Engineer: The target is a nucleotidyltransferase domain-containing protein from Cytophagaceae.

Target sequence: MNKYGLDNDVLAEIAAIFEQYPPVSRVVLFGSRAMGTHRPGSDIDLAIEGDDLGLWDIVNLLDALEELDLLYSFDLLNRQNIAEPALIDHINRVGVPIYNRLPVTAS

Starting nanobody, numbered sequentially along the chain: DVQLVESGGGLVQPGGSLRLSCAASESIAGIFAMAWYRQGPGEQRELVAVITRRGTPLYADSVKGRFTISRDNAKNMVYLLMSNLRPEDTAVYYCNRGERGPWGQGTQVTVSS

In silico complex, binder last:
């Protein structure tokens, strides 16, 4: 159990879902788990970054994550749709990348 | 056999409520994430609400806080509870398991005084 209250195996299963969904480029953990203030029943709060993500993309990812049959609830947000300044500041301050799609070419 | 049957629409005053139902065949119910769409006069069909197989909902911004999607997999049903209805919610409402057909006939919701 790491400092976010999640096993490394759980984090790997989560990352594998995003790896299998090419429009997603980056996923950032935020909220109470990222701050270390979570309770056992706290949601896993994820900000999803990617190309042309819509509501169906978010629900497909959420549906896939839920089918991992973990004892966690997920809250997925499309990062580019977040307009609340306090939430943006929170993600920037405490956000923890848990998935990054490697670029084909690095500059 | 009809795969999806929408019902529960009607004429309602602004601020009113309606509960839409979607009866899904066993080949759909519990197997897919499900959605409600709507199509107003002269408009394209738009996604309104979605729900995962496990029952977690997501909403379009236009209906957040007013609409509630739910499902009962044991009864092969998906629901849309619509509250605080506005004239702009007037549309034919459809349930579906994806972004493409086949589509049912839908159920008409008309919000007018």
């Amino acid at each position: 159990m790491n400092k976010y209250g999640l096993d490394n195996d759980v984090l790997a299963e989560i990352a594998a879902i995003f790896e299998q969904y090419p429009p997603v480029s980056r996923v950032v953990l935020f909220g109470s788990r990222a701050m270390g203030t979570h309770r056992p029943g706290s949601d896993i709060d994820l900000a999803i970054e990617g190309d042309d993500l819509g509501l169906w993309d978010i629900v497909n990812l959420l549906d896939a994550l839920e089918e991992l049959d973990l004892l966690y609830s997920f809250d997925l947000l499309n990062r580019q749709n977040i307009a609340e300044p306090a939430l943006i500041d929170h993600i920037n301050r405490v956000g923890v990348p848990i998935y990054n799609r490697l670029p084909v070419t690095a500059s | 056999d009809v795969q999806l049957v929408e019902s529960g629409g009607g004429l309602v005053q602004p601020g009113g409520s309606l509960r839409l139902s979607c009866a899904a065949s066993e080949s759909i119910a519990g197997i897919f994430a499900m959605a409600w769409y709507r199509q107003g006069p002269g408009e394209q069909r738009e996604l309104v609400a979605v729900i995962t197989r496990r029952g977690t909902p997501l909403y379009a911004d236009s209906v957040k806080g007013r609409f509630t999607i739910s499902r009962d997999n044991a009864k092969n049903m998906v629901y849309l509870l619509m509250s605080n209805l506005r004239p702009e919610d007037t549309a034919v409402y459809y349930c579906n398991r994806g972004e493409r057909g086949p589509w049912g006939q839908g159920t008409q919701v008309t919000v007018s005084s």

Analyst: All structures and outcomes here come from a structural model, so they are plausible predictions that no measurement has confirmed.

Engineer: What does R54->N in the binder's CDR2 do?

Analyst: It is predicted to destabilize the complex. R54 lies against the target's E66 and forms salt bridges with E67 and D69. The variant has no reliable pose, but a short, neutral asparagine is probably a poor partner for that acidic cluster.

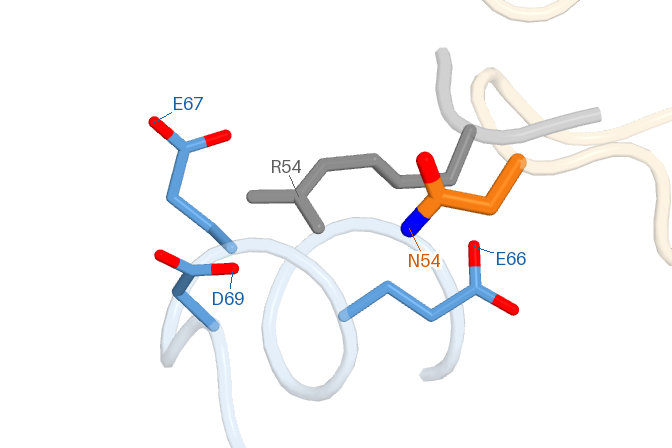
R54->N beside target E66, E67 and D69, with the old side chain gray, the new one orange and target residues blue. Each close-up shows one of several predicted models, with close polar atoms joined by dashes; the text goes by what most predictions agree on, which may be fewer bonds.

Engineer: How about T56->V + Y59->L, both in CDR2?

Analyst: The pair ranks worse. The binder's T56 touches target L62 and hydrogen-bonds to E66, while its Y59 only grazes target L55. Valine keeps threonine's shape without the hydroxyl, which may matter, but the binding mode is uncertain and either edit could be responsible.

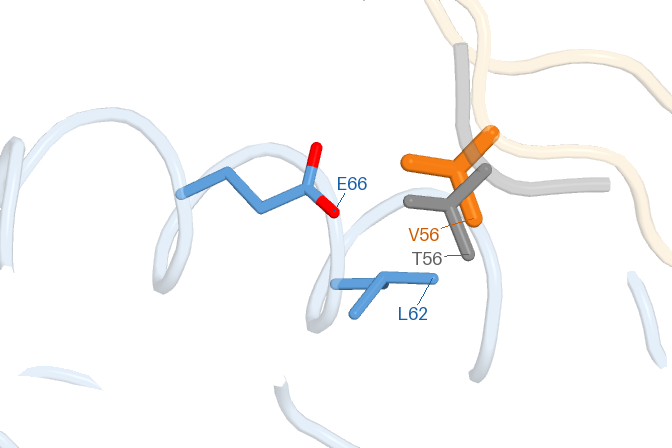
T56->V with target L62 and E66.

Engineer: And R53->L in CDR2 + G98->V in CDR3?

Analyst: These are expected to hurt badly. The binder's R53 forms salt bridges with target D63 and E67, plus a backbone hydrogen bond to D63, whereas G98 hardly reaches target W56. Leucine cannot pair with acids, though without a trustworthy pose I cannot separate that from the added bulk at 98.

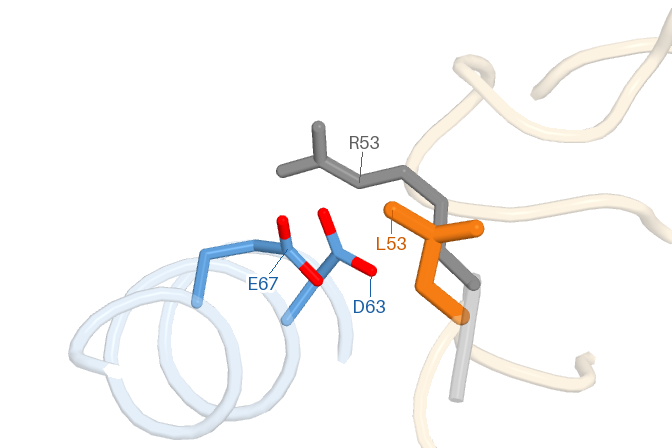
R53->L laid onto the starting pose, with target D63 and E67.

Engineer: What happens with T56->I alone?

Analyst: The modelled interface deteriorates. The new contacts are unresolved, but isoleucine, like valine, cannot hydrogen-bond to target E66. I infer that extra hydrophobic surface near L62 does not make up for the hydroxyl.

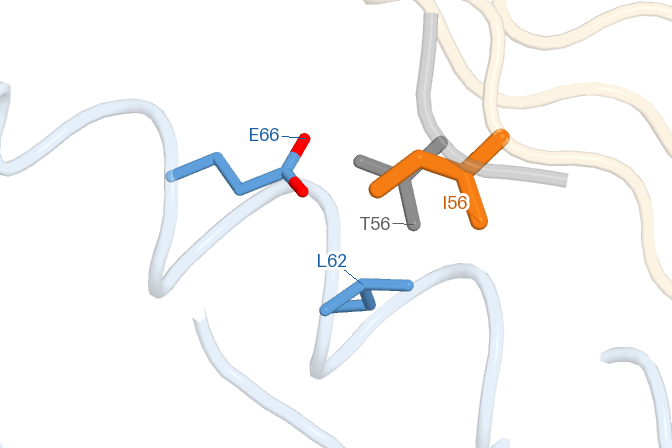
T56->I with target L62 and E66.

Engineer: Back at binder position 54, what about R54->Y?

Analyst: It is expected to reduce affinity. Tyrosine rests against target E66 and E67 and hydrogen-bonds to E67, and the binder's A33 gains contact with W56. Both of arginine's salt bridges disappear, however. As with asparagine, the missing positive charge is the likely cost.

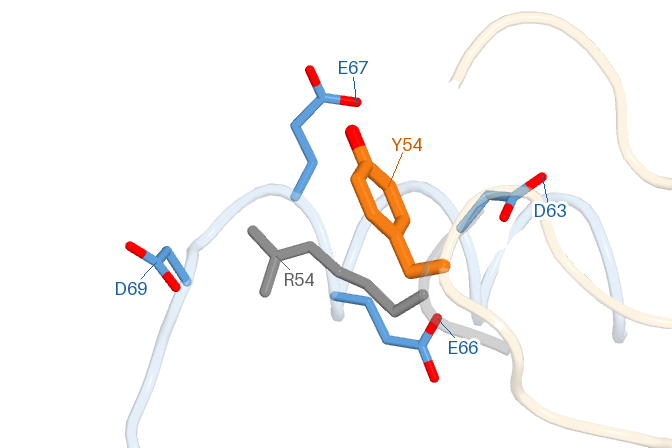
R54->Y with target D63, E66, E67 and D69.

Engineer: How does G98->W fare in CDR3?

Analyst: It ranks far worse, and the model cannot place the binder with confidence. Glycine makes little contact with target W56, but that need not mean there is space to fill. Tryptophan may crowd the interface, or the loop may need glycine's backbone freedom.

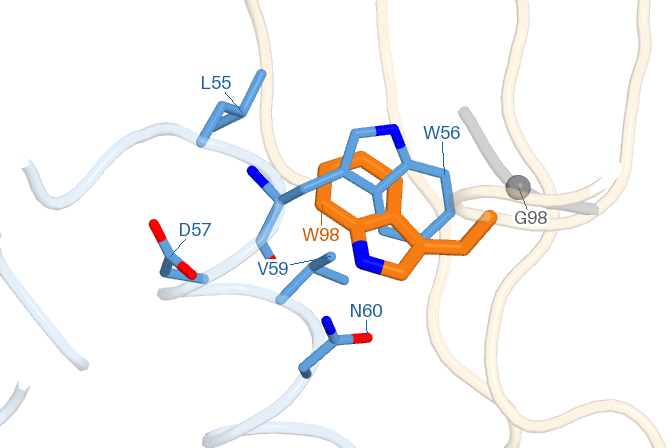
G98->W laid onto the starting pose, with target L55, W56, D57, V59 and N60.

Engineer: Suppose A33->V in CDR1 is combined with R54->Y?

Analyst: That is predicted to destabilize the complex severely. The binder's A33 sits at the edge of contact with target W56 and D63. R54->Y alone gives up the salt bridges for a smaller penalty, so valine seems to add harm. Its branching may fit poorly, but no dependable pose shows this.

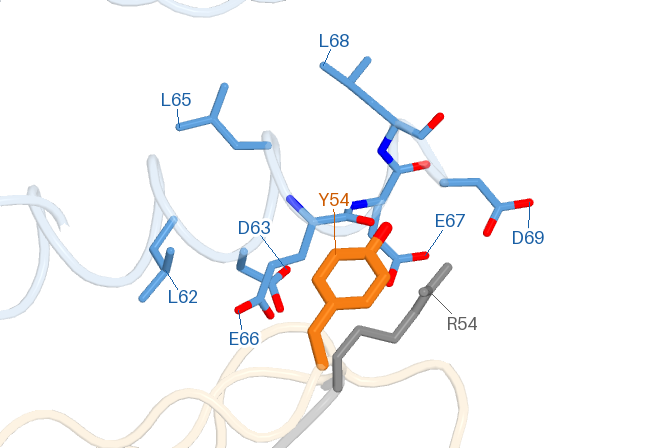
R54->Y laid onto the starting pose, with target residues including E66, E67 and D69.

Engineer: What of T52->V in CDR2 + E99->D in CDR3?

Analyst: They are expected to hurt. The binder's T52 nestles against target L62, D63 and E66 and hydrogen-bonds to E66, and E99 leans on W56. One edit removes a hydroxyl and the other shortens a side chain. With the pose in doubt, either could account for the result.

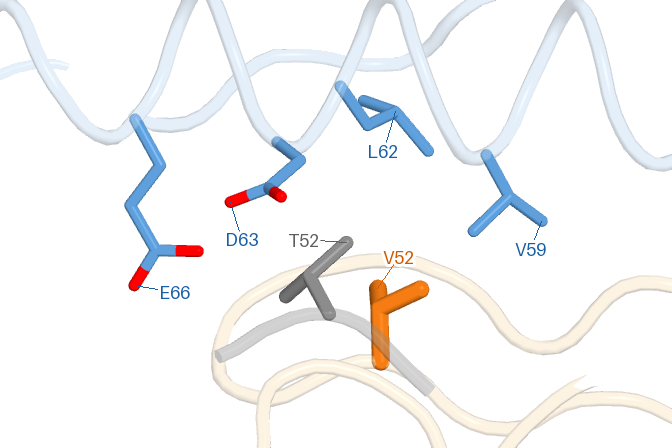
T52->V with target V59, L62, D63 and E66.

Engineer: Next is V50->R, in CDR2.

Analyst: The modelled interface deteriorates sharply. The binder's V50 sits against target W56 and V59, a hydrophobic patch. No clear binding mode emerges for arginine, which is presumably too long and too costly to bury there.

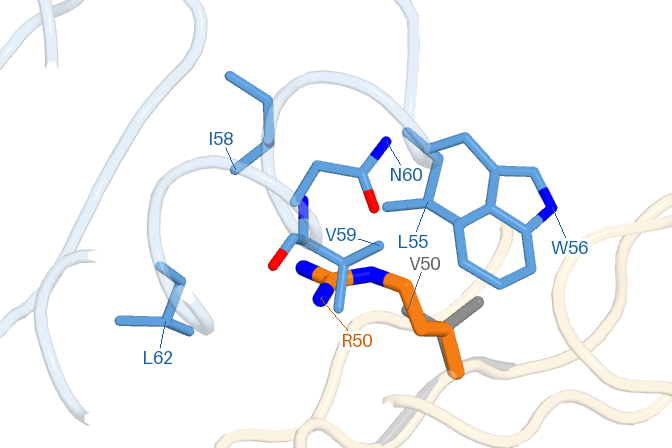
V50->R laid onto the starting pose, with target residues including L55, W56 and V59.

Engineer: And Y59->L + G98->P?

Analyst: This variant ranks much worse and has no settled pose. The two original binder residues only brush target L55 and W56, respectively, so lost contacts explain little. Proline could distort CDR3, consistent with tryptophan's penalty at 98, but its effect is not isolated.

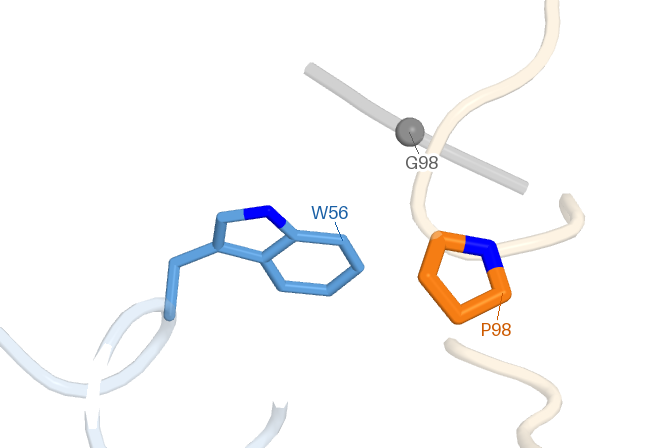
G98->P with target W56.

Engineer: What about R54->K + L58->S, both in CDR2?

Analyst: Together they are predicted to stabilize the complex, and this becomes the current lead. Lysine keeps the salt bridge to target D69, drops the one to E67 and adds a hydrogen bond to E66's backbone. Serine gives up leucine's close fit against target L55, I58 and V59. The binder's V50 also loses contact with W56, and its T56 with L62. Retaining the charge plausibly suits the acidic cluster, but the contacts alone do not explain the gain or assign it to one edit.

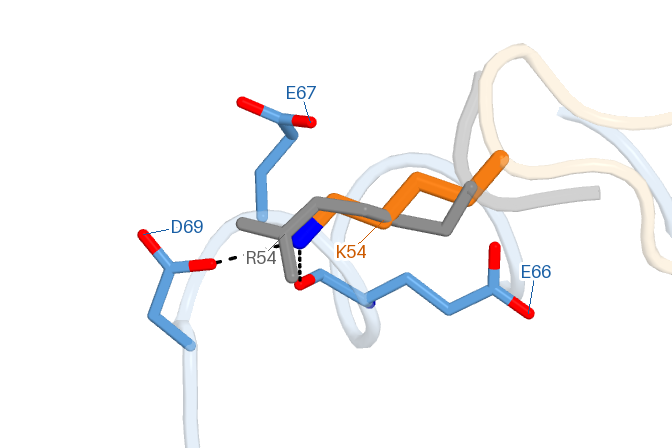
R54->K with target E66, E67 and D69.

Engineer: On that lead, what does A35->P in CDR1 + S58->R do?

Analyst: It is expected to reduce affinity greatly. The binder's A35 touches target W56, while S58 skims L55, I58 and L62. Proline might disturb the strand supporting the W56 contact, or arginine might fit badly. The pose is too uncertain to say which.

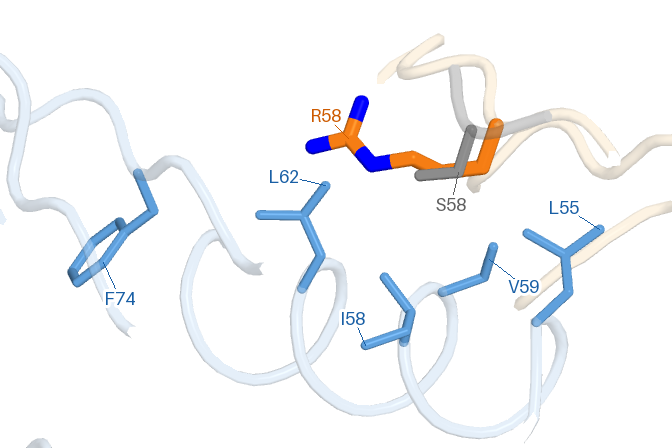
S58->R with target L55, I58, V59, L62 and F74.

Engineer: How does V50->A compare?

Analyst: The modelled interface improves, so the edit joins the current lead. Valine here touches target L55 and V59, whereas alanine touches W56 and V59. The binder's A33 now meets D63 and its T56 regains L62, although hydrogen bonds from framework Y37 to target W56 and from K54 to E66's backbone are lost. A smaller side chain probably lets the surfaces settle together, which also fits arginine's penalty here.

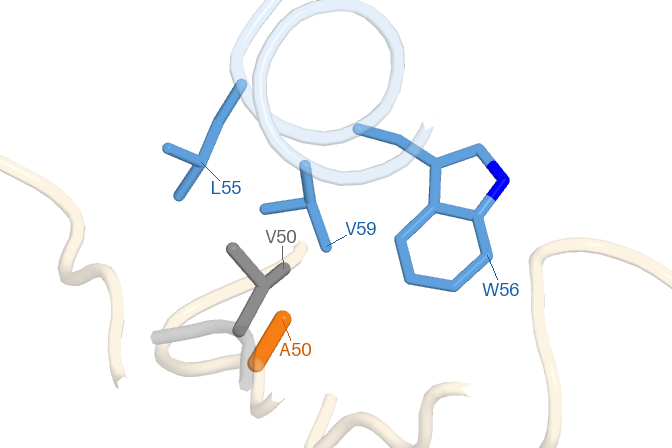
V50->A with target L55, W56 and V59.

Engineer: What if K54->R restores the original residue?

Analyst: That ranks worse. Both residues form salt bridges with target E67 and D69 in this setting, but arginine lies less closely against E67, and the binder's A33 loses contact with D63. Since the charge is the same, I infer that lysine's slimmer tip fits better.

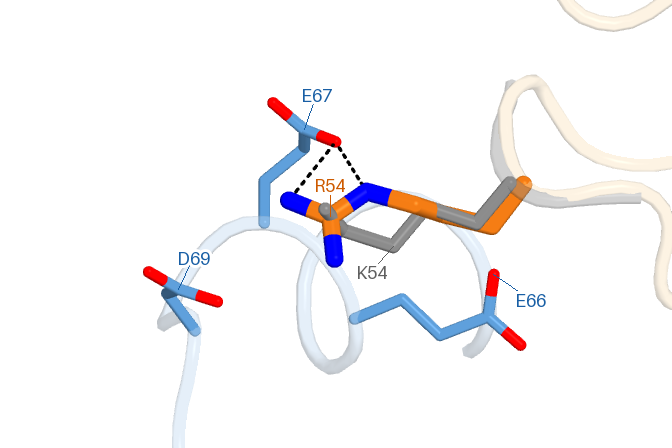
K54->R with target E66, E67 and D69.

Engineer: And A50->M + Y59->I?

Analyst: They are predicted to be strongly destabilizing, leaving no credible pose. The binder's A50 fits against target W56 and V59, while its Y59 is only marginally near L55. Methionine may overfill a spot that prefers alanine to valine, though the edit at 59 could contribute.

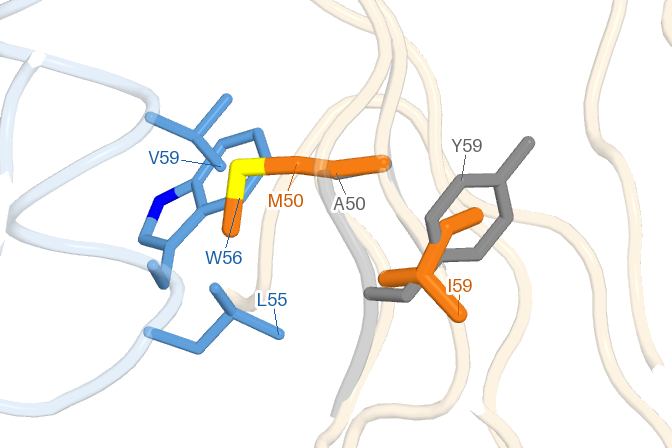
A50->M + Y59->I laid onto the current lead's pose, with target L55, W56 and V59.

Engineer: What about K54->R + G98->Y?

Analyst: The modelled interface deteriorates heavily. Arginine pairs with target D69 and hydrogen-bonds to E66's backbone, but lacks lysine's salt bridge to E67. Tyrosine gets no more purchase on target W56 than glycine does, and the binder's A33 and A50 lose D63 and W56, respectively. K54->R alone costs less, which suggests that replacing the glycine adds to the damage.

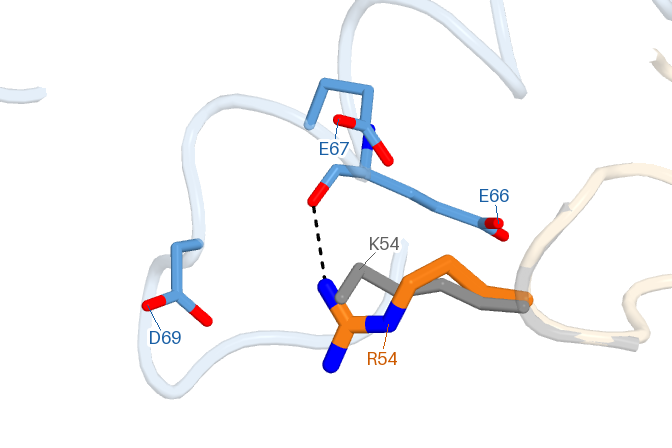
K54->R with target E66, E67 and D69.

Engineer: How do T52->S + R53->G come out?

Analyst: They rank far worse. Serine keeps a hydroxyl but lacks the methyl that may help T52 fit against target L62, D63 and E66. Glycine cannot form R53's salt bridges to D63 and E67, and may loosen the loop. The binder's placement is unclear, and the two effects cannot be separated.

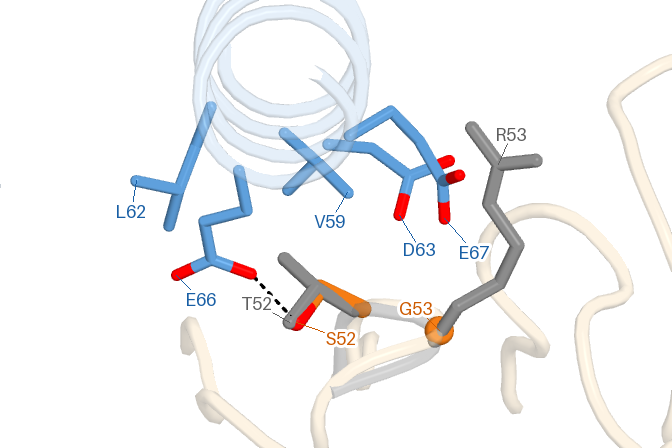
T52->S + R53->G with target V59, L62, D63, E66 and E67.

Engineer: And T52->A by itself?

Analyst: It is expected to hurt a great deal. Alanine has neither the hydroxyl that bonds to target E66 nor threonine's bulk against L62 and D63. I have no firm pose to inspect, but the variants containing valine or serine here also lose ground, so both features may matter.

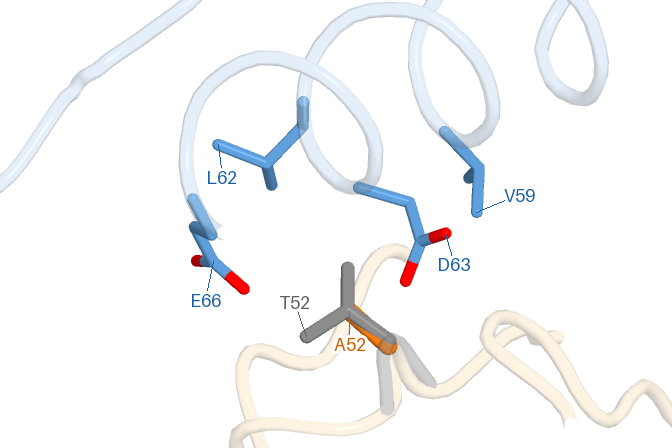
T52->A laid onto the current lead's pose, with target V59, L62, D63 and E66.

Engineer: What does A33->P + S58->R do?

Analyst: It is expected to enhance affinity, and both edits are kept. Proline retains alanine's contact with target D63 and adds W56. Arginine lies along target L55 and V59, which serine only skims, probably using the hydrocarbon part of its side chain. The binder's K54 also regains its hydrogen bond to E66's backbone. Neither edit can claim the gain alone, but arginine is tolerated here, which casts suspicion on A35->P in the earlier pairing.

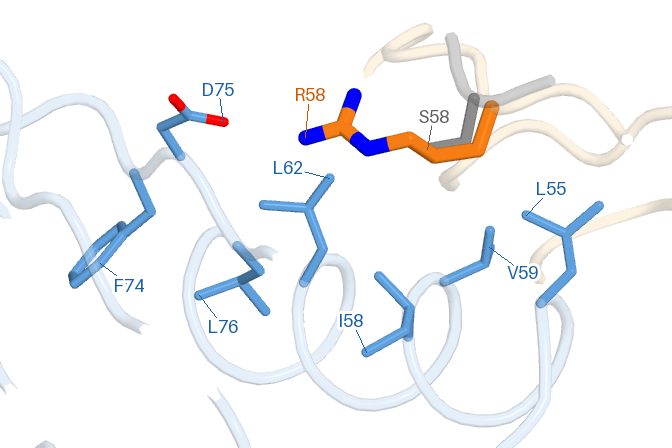
S58->R with target L55, I58, V59, L62, F74, D75 and L76.

Engineer: Which design is best overall?

Analyst: This last one, carrying A33->P + V50->A + R54->K + L58->R. It ranks far better than the start, and its interface is predicted with confidence.

Final sequence: DVQLVESGGGLVQPGGSLRLSCAASESIAGIFPMAWYRQGPGEQRELVAAITRKGTPRYADSVKGRFTISRDNAKNMVYLLMSNLRPEDTAVYYCNRGERGPWGQGTQVTVSS

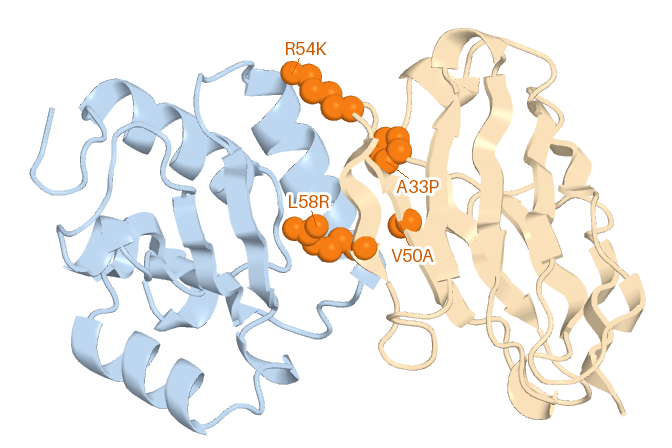
The final complex, with the target pale blue, the binder pale orange and side chains that differ from the start as orange spheres.

Engineer: So what does this target want from a binder?

Analyst: The predictions favor covering two neighboring, largely helical patches. The target's hydrophobic L55, W56 and V59 are met by the binder's compact P33, A35 and A50, framework L47 and the long side chain of R58. The target's acidic D63, E66, E67 and D69 suit positive charges and hydroxyls: arginine at binder position 53, lysine in preference to arginine at 54, and threonines at 52 and 56 to hydrogen-bond with E66.

The predictions disfavor neutralizing 54, stripping either threonine's hydroxyl, putting a large residue at 50 or replacing G98. Changing R53 or Y59 and placing proline at 35 also look risky, although those edits appear only in combinations.